A minibinder against a Planctomycetota protein

The starting design is a 73-residue minibinder that lays its third helix across a mostly helical surface of the target, with further contacts from its second helix and the intervening loop. The target is a carboxymuconolactone decarboxylase-like domain-containing protein from a Planctomycetota bacterium. All structures and binding outcomes here are computed, and nothing has been measured.

Target sequence: MSAASGLTLETERLVRLTIAICQGDWHSLRILRREAPPGEPDRGWREALLQSHLFAGIPRMVEACAVLLAEGGLDICGPEEIEAQPIDPERGQRLFDEIYGDTGPAVTEALARAHPEILAITLDHAYKRVLSRPGLAGATRELLAVGALAAGNQRRQLASHARGALRLGALPEEILAAAKLGVEGLPEEEAGALMETARKYAGA

Starting binder: RRRYAGLSLEQIIEMMFDGDLDMDEATEAYAELIADGLDDDDEFGSDDGDDDEIDVYWKLLAKAARYWERKRQ

Predicted starting complex, target first:
């Protein structure tokens, strides 16, 4: 069992990788890379790095690339990882629907009314091109999101993605462990409120 | 027990805009409205009584967006 009880060591590294990128904590990212076991495949690292811009923004994802190159780089991706368009054009909508359920139409309308391109970026980029990619299970991707959203003190987005993680098959203890990693650097009051949200939506 | 008894959806939205209710308070007020069966514009489903706070929040945002669009016309 991992140091953050409830996660495998591999998943915990990916959660910590995502949090480090979101926080601009390049020292921790370097240590995580150096401590990763030899022979562990880099596919999970490539996928976590790729999705990190959804939580950290593109500039921090780009800086993370440079930090990892300085640590020896990640191994080269396979050709199947390079997707101009998904073979299944509906995979993003199905993931969105699974995470949000019956609330999906309200989310869709709120985003579209804010700006139709915000809805398009959410559905056609975030869900279609990124979060629904193979290579990491959907539940694992949601655990990475949970850690990132907790670290960013994003309570309402944490609620949605903690419940999404549960709906995609993550265990409550996995969801709570990911959130706990995210809150480690936050003031006690904020950390407490975020963990209360995670417990509520993880079905615990 | 109802903390926000007597408020209409329009009043909740206006109070949120004016800063009299924050987002969490407005969500709670709307949840009370739904629980009392007083949400006349039930376009997001028939099982609103099973909604969690986050579901009510998104429904409130969508309805607030409709409200402001109508008001500008």
């Amino acid at each position: 069992m991992s140091a953050a009880s409830g996660l495998t060591l591999e998943t915990e590294r990916l959660v910590r990788l995502t949090i480090a990128i979101c926080q601009g904590d390049w020292h921790s990212l370097r240590i995580l890379r150096r401590e990763a076991p030899p022979g562990e495949p880099d596919r999970g690292w490539r996928e976590a790095l790729l999705q990190s811009h959804l939580f950290a923004g593109i500039p921090r994802m780009v800086e993370a690339c440079a930090v990892l190159l300085a640590e020896g780089g990640l191994d080269i991706c396979g050709p199947e990882e390079i997707e101009a368009q998904p073979i299944d054009p509906e995979r993003g909508q199905r993931l969105f629907d699974e995470i949000y359920g019956d609330t999906g139409p309200a989310v869709t309308e709120a985003l579209a009314r804010a700006h139709p391109e915000i809805l398009a970026i959410t559905l056609d980029h975030a869900y279609k091109r990124v979060l629904s990619r193979p290579g990491l299970a959907g539940a694992t991707r949601e655990l990475l999101a949970v850690g990132a959203l907790a670290a960013g003190n994003q309570r309402r987005q944490l609620a949605s993605h903690a419940r999404g993680a549960l709906r995609l098959g993550a265990l409550p203890e996995e969801i709570l462990a990911a959130a706990k990693l995210g809150v480690e650097g936050l003031p006690e009051e904020e950390a407490g409120a975020l963990m209360e949200t995670a417990r509520k939506y993880a079905g615990a | 027990r109802r903390r926000y008894a007597g408020l209409s959806l329009e009043q909740i939205i206006e109070m949120m805009f004016d800063g009299d209710l924050d987002m969490d308070e407005a969500t709670e007020a709307y949840a009370e409205l739904i629980a009392d069966g007083l949400d006349d514009d039930d376009e997001f489903g028939s099982d609103d009584g099973d909604d969690d706070e986050i579901d009510v929040y998104w429904k409130l945002l969508a309805k607030a967006a409709r409200y402001w669009e109508r008001k500008r016309q």

Residues numbered 100 or higher belong to the target, and the others to the binder. Early in helix 3, I54 sits among the target's R156, A159 and Y201, while its acidic neighbours pair with R163 and K200. Midway along, W58 lies against T103, V107 and A110. Farther on, R66 and E69 form salt bridges with E109 and R113, respectively. Each mutant is compared with the parent sequence, meaning the best design so far.

Let's talk about E69R, which reverses the charge of the glutamate paired with R113. It is predicted to hurt binding. The arginine finds no lasting partner, and R66 also leaves R113, probably because attraction at this end of the helix has turned into repulsion.

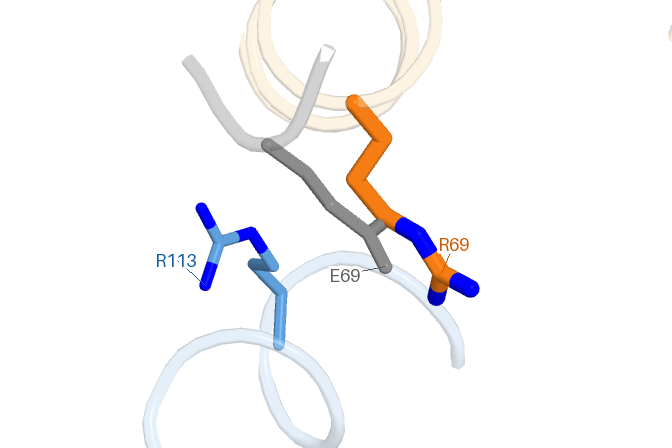
E69R beside target R113, with the old side chain in gray, the new one in orange and the target in blue. These views use one predicted model apiece and draw its polar contacts as dashes; the discussion ignores those that don't recur across predictions.

The next mutant combines F44H and D55F. In the loop, F44 rests against P105 and A106, while D55 in helix 3 hydrogen-bonds to T103 and pairs with R163. Predicted affinity comes out behind the parent sequence. H44 has no stable contact, F55 lies against D102 and T103 without the polar bonds, and I54 loses part of its hold. Either replacement could be responsible.

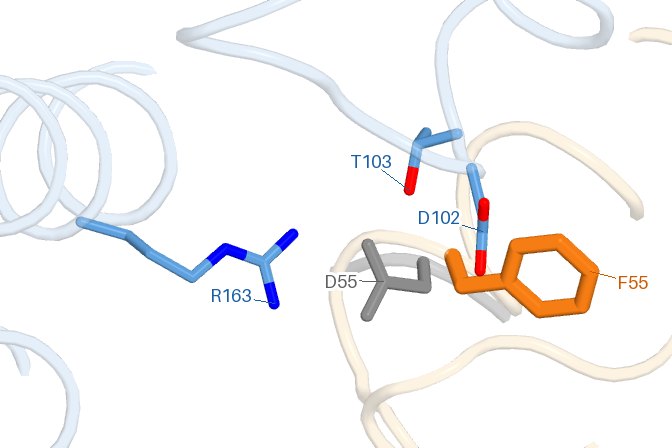
D55F with target D102, T103 and R163.

I54E puts a carboxylate where isoleucine touches R156, A159 and Y201. Set against the parent sequence, its predicted binding is far inferior. The binder can no longer be placed reliably, so there are no new contacts to read. Partly burying a charge is a plausible cost, even with arginines nearby.

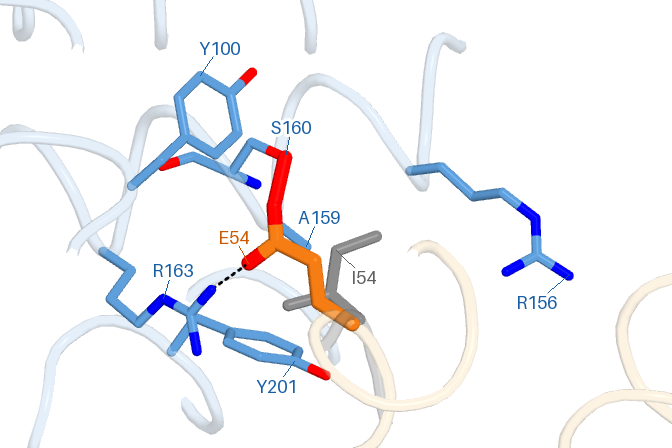
I54E among target Y100, R156, A159, S160, R163 and Y201.

A65G removes the helix 3 methyl group that leans on R113. The computed consequence for complex formation is essentially nil. Glycine only grazes R113, and R66 stops resting against it, suggesting that these small contacts count for little. The parent sequence stays.

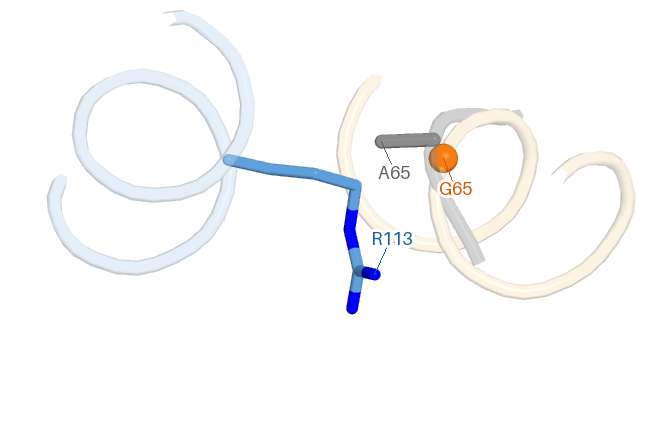
A65G beside target R113.

D55S and R66D together alter the aspartate that holds T103 and R163 and the arginine that pairs with E109 alongside R113. If tested, this mutant is expected to fall far behind the parent sequence. No trustworthy binding arrangement emerges. Serine cannot make a salt bridge and D66 might repel E109, but their effects cannot be separated.

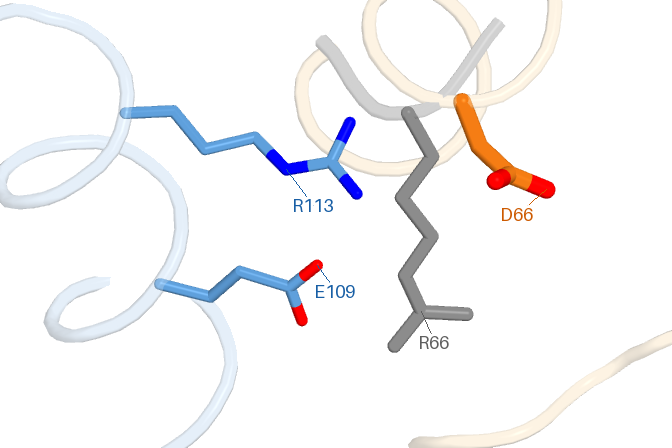
R66D with target E109 and R113.

Now consider D52M together with A65G. D52, just before helix 3, pairs with R163 and touches Y201, while A65 meets R113. The combination is predicted to help binding and becomes the parent sequence. Methionine gives up the salt bridge and lies along K200 and Y201, while glycine again only brushes R113. Since A65G alone is neutral, the gain probably comes from methionine's fit against the lysine's hydrocarbon stem and the tyrosine ring.

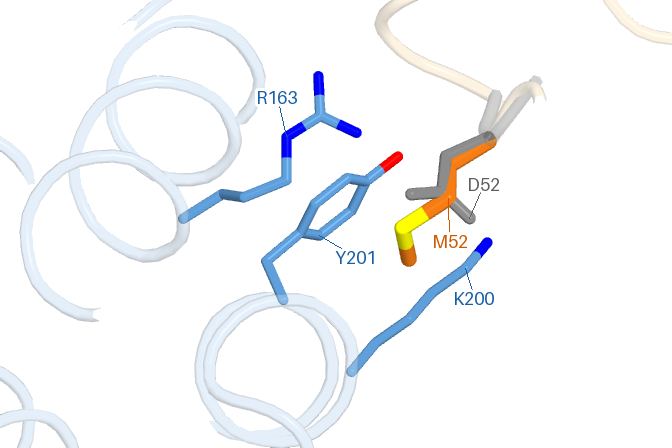
D52M with target R163, K200 and Y201.

I54Q offers a neutral polar side chain to the isoleucine's site among R156, A159 and Y201. Its modelled affinity comes out behind the new parent sequence. Glutamine keeps those neighbours and even adds hydrogen bonds to S160 and the R156 backbone. These may not repay the cost of stripping water from the amide.

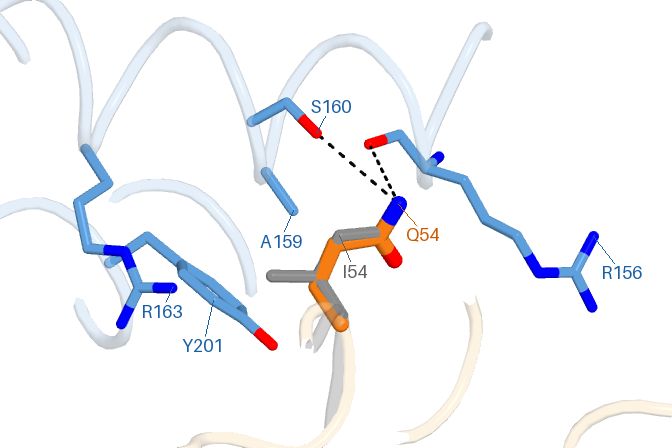
I54Q among target R156, A159, S160, R163 and Y201.

A62F enlarges a helix 3 alanine that faces A106 and E109. Compared with the parent sequence, its predicted binding proves much inferior. The ring touches the same residues, but F44 leaves P105, D55 loses its hydrogen bond to T103, and R66 fits less closely against E109. The extra bulk likely wedges the surfaces apart.

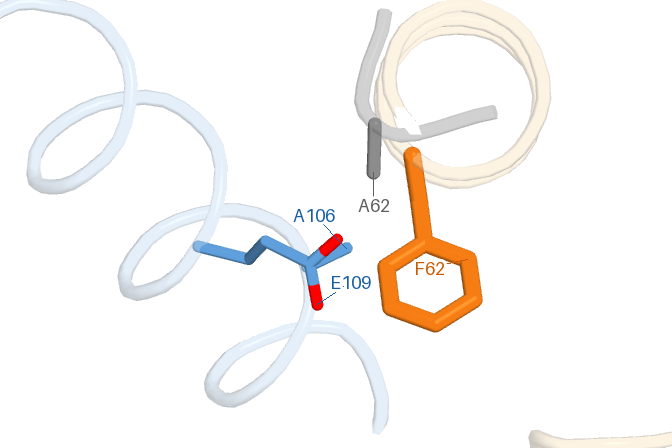
A62F with target A106 and E109.

G65A restores alanine where glycine hardly reaches R113. The predicted effect on complex formation is negligible. Both A65 and R66 settle against R113 again, apparently to little purpose, which supports crediting M52 with the earlier gain. Glycine stays in the parent sequence.

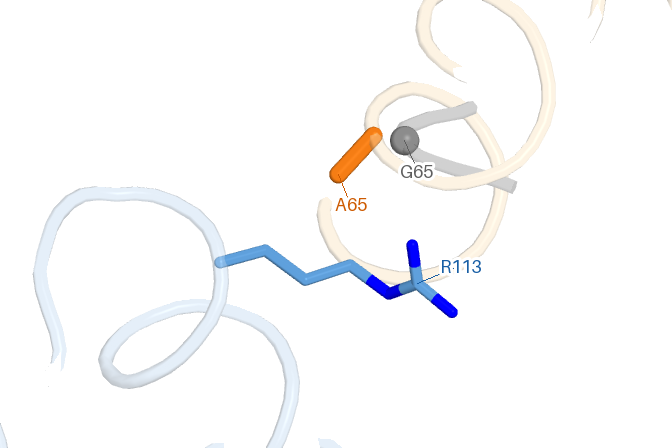
G65A beside target R113.

D55A removes the carboxylate that bonds to T103 and R163. In a test, it would be expected to trail the parent sequence. Alanine still touches T103 but makes neither polar bond, and the binder's D48 comes close to the similarly charged D102. Losing those bonds is the likely cost.

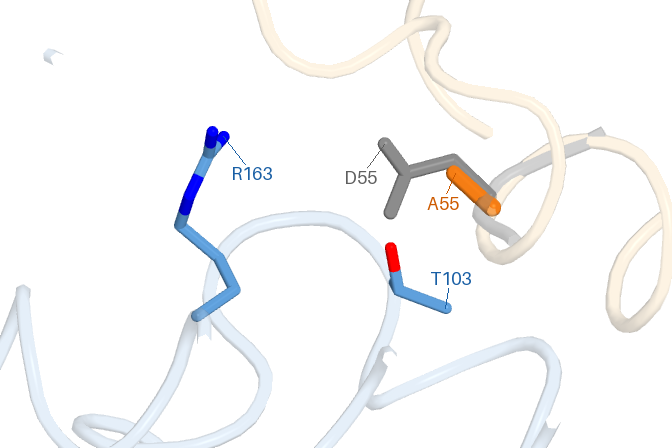
D55A with target T103 and R163.

Take Y57D, which replaces a helix 3 tyrosine lying against R156. It is predicted to weaken binding, although the aspartate forms a salt bridge with that same arginine. A ring covering the arginine may be worth more than an ion pair that competes with water.

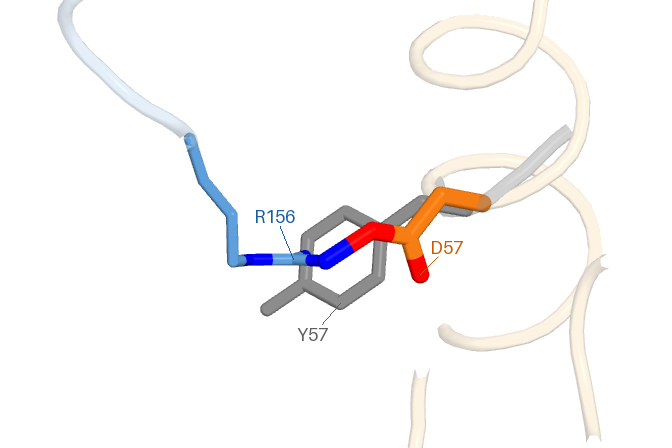
Y57D beside target R156.

G65W puts a large indole where glycine makes only glancing contact with R113. Its computed affinity comes out ahead of the parent sequence, and it is carried forward with M52. Tryptophan spreads over A110, R113 and A114. Around it, L61 reaches A110, and R66 and E69 close against R113, though A62 leaves A106. The indole seems to cover a patch that neither glycine nor alanine can span.

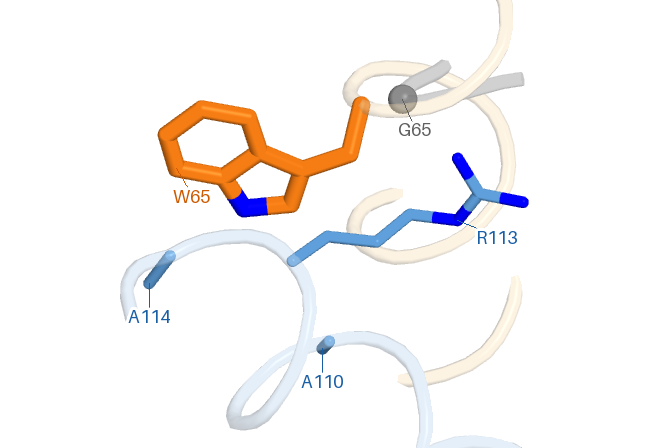
G65W with target A110, R113 and A114.

I54H and R66Q change both the isoleucine among R156, A159 and Y201 and the arginine beside E109 and R113. Against the new parent sequence, modelled binding is far inferior. Histidine hydrogen-bonds to S160 and the R156 backbone, and Q66 has only a hydrogen bond to E109. E53 loses its backbone bond to Y201 and a salt bridge it makes with R155 in this parent. A polar ring at 54 and the missing charge at 66 could both contribute.

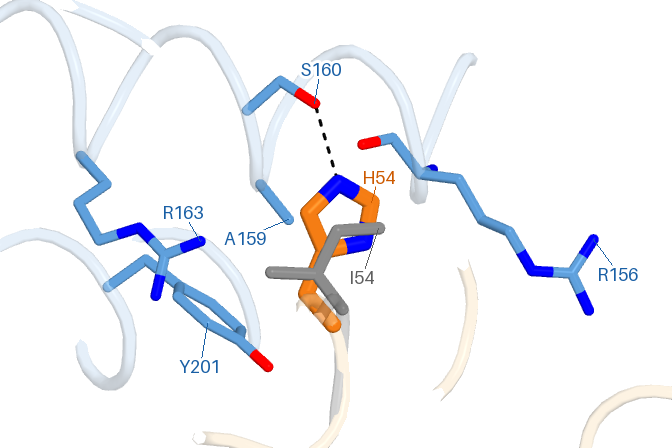
I54H among target R156, A159, S160, R163 and Y201.

I54Q returns, now with W65 present, at the same site by R156, A159 and Y201. The predicted consequence for complex formation is again a loss. Glutamine makes the same extra hydrogen bonds, while E53 parts from R155 and E69 sits less snugly against R113. A setback in both backgrounds suggests that this site prefers a nonpolar occupant.

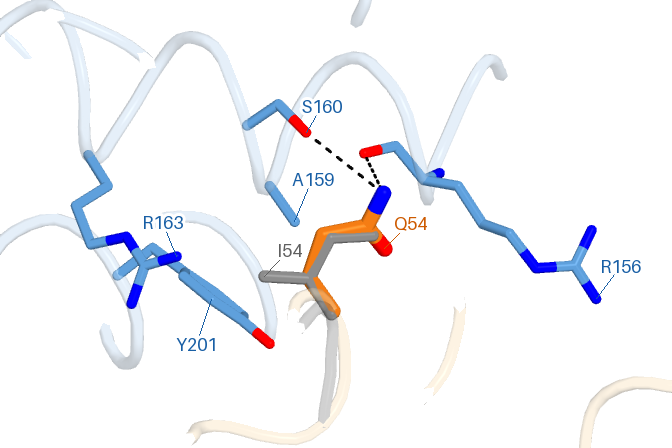
I54Q with target R156, A159, S160, R163 and Y201.

D24E lengthens the helix 2 aspartate that pairs with R155 and R156, and R66H accompanies it at the position beside E109 and R113. If tested, the pair is expected to finish behind the parent sequence. E24 only skims R156 and H66 holds no consistent contact, although F44 gains E109 and W58 gains L111. Salt bridges disappear at both sites, so neither replacement can take the blame alone.

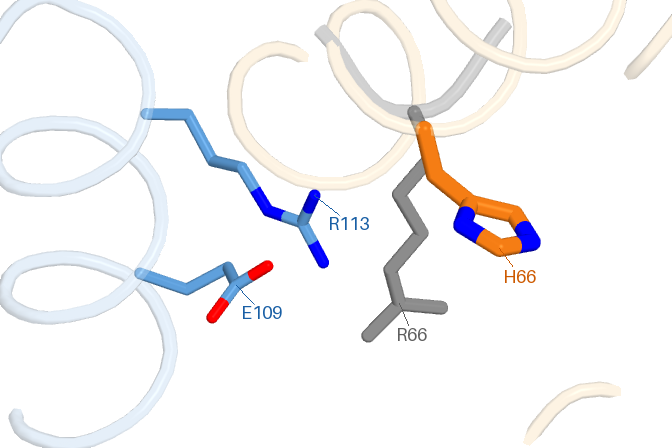
R66H with target E109 and R113.

Let's turn to D24N, which neutralizes that same partner of R155 and R156. It is predicted to leave binding about unchanged and is not kept. Asparagine hydrogen-bonds to R156 and W58 reaches L111, while E53 loses its bridge to R155. The charge at 24 appears dispensable, at least while a polar contact remains.

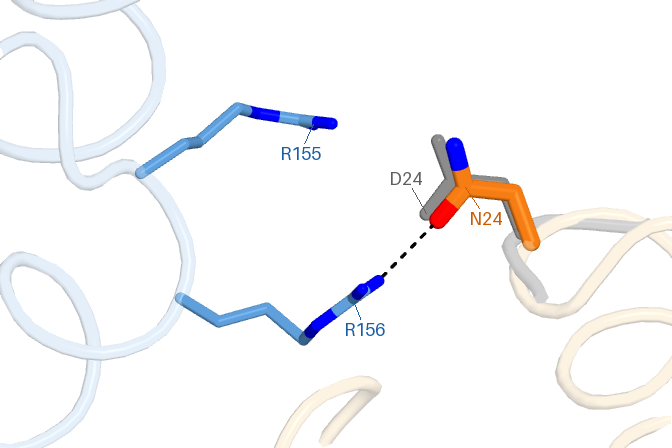
D24N with target R155 and R156.

Y57H exchanges the tyrosine against R156 for a smaller ring. Predicted affinity comes out about even with the parent sequence, so tyrosine stays. Histidine still lies against R156, and W58 again picks up L111. Taken with Y57D, this suggests that a flat ring matters more here than the tyrosine hydroxyl.

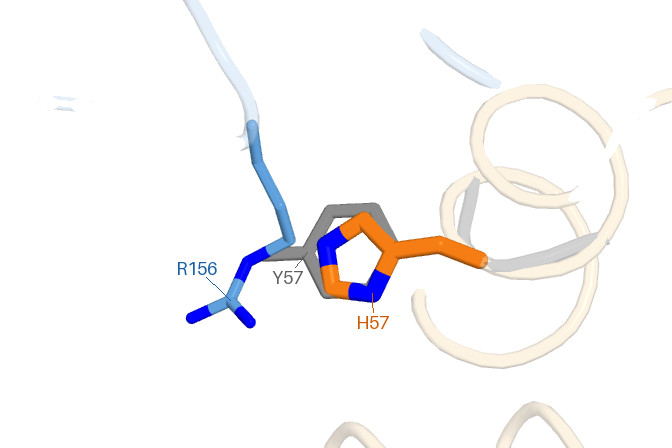
Y57H beside target R156.

F44W enlarges the loop ring resting on P105 and A106. Set beside the parent sequence, its computed binding is practically indistinguishable, and phenylalanine stays. Tryptophan touches the same residues, so its added area seems to go unused. Elsewhere, W58 meets L111 and the binder's E43 approaches the similarly charged E109.

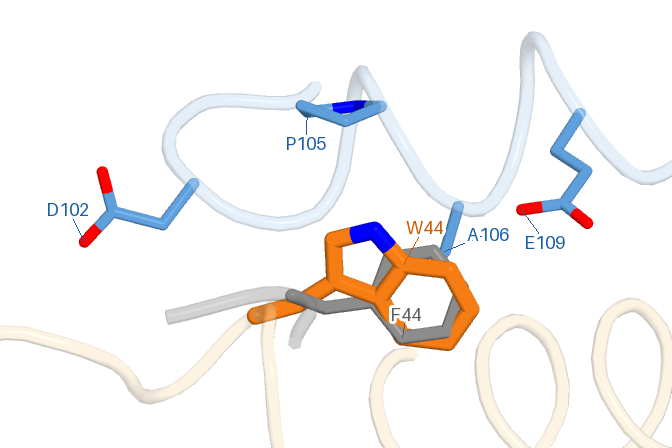
F44W with target D102, P105, A106 and E109.

The best design overall carries D52M and A65W relative to the start, the latter reached by way of glycine. It is predicted to bind far better than the starting design, and its interface is modelled with confidence.

Final binder: RRRYAGLSLEQIIEMMFDGDLDMDEATEAYAELIADGLDDDDEFGSDDGDDMEIDVYWKLLAKAWRYWERKRQ

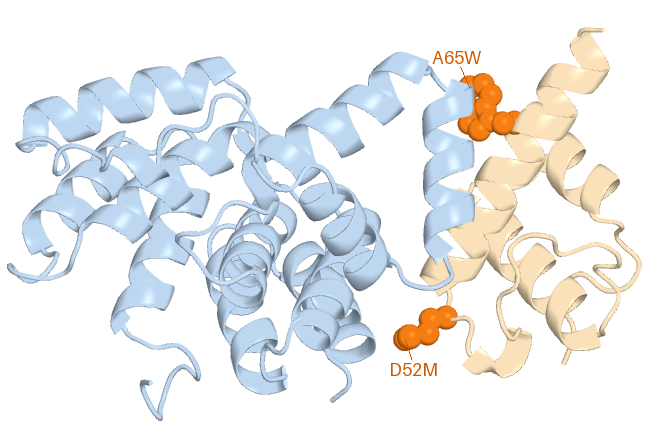
The whole final complex, with the target in pale blue, the binder in pale orange and the side chains that differ from the start as orange spheres.

Against this target, the predictions favor a helix with nonpolar anchors toward both ends. At one end, methionine at binder position 52 lies along K200 and Y201, and isoleucine at 54 sits among R156, A159 and Y201. At the other, tryptophan at 65 covers A110, R113 and A114. Between them, the favored residues are aspartate at 55 for T103 and R163, a ring at 57 for R156, and a small side chain at 62. W58 is central to the modelled interface, though no replacement tests it.

Glutamate is favored over arginine at 69, opposite R113. Arginine at 66 looks worth keeping for E109, although it is only ever changed alongside another residue. Position 44 accepts phenylalanine or tryptophan, and 24 accepts aspartate or asparagine. The predictions argue against polar or charged side chains at 54, a bulky ring at 62, loss of the carboxylate at 55, and trading the ring at 57 for a salt bridge.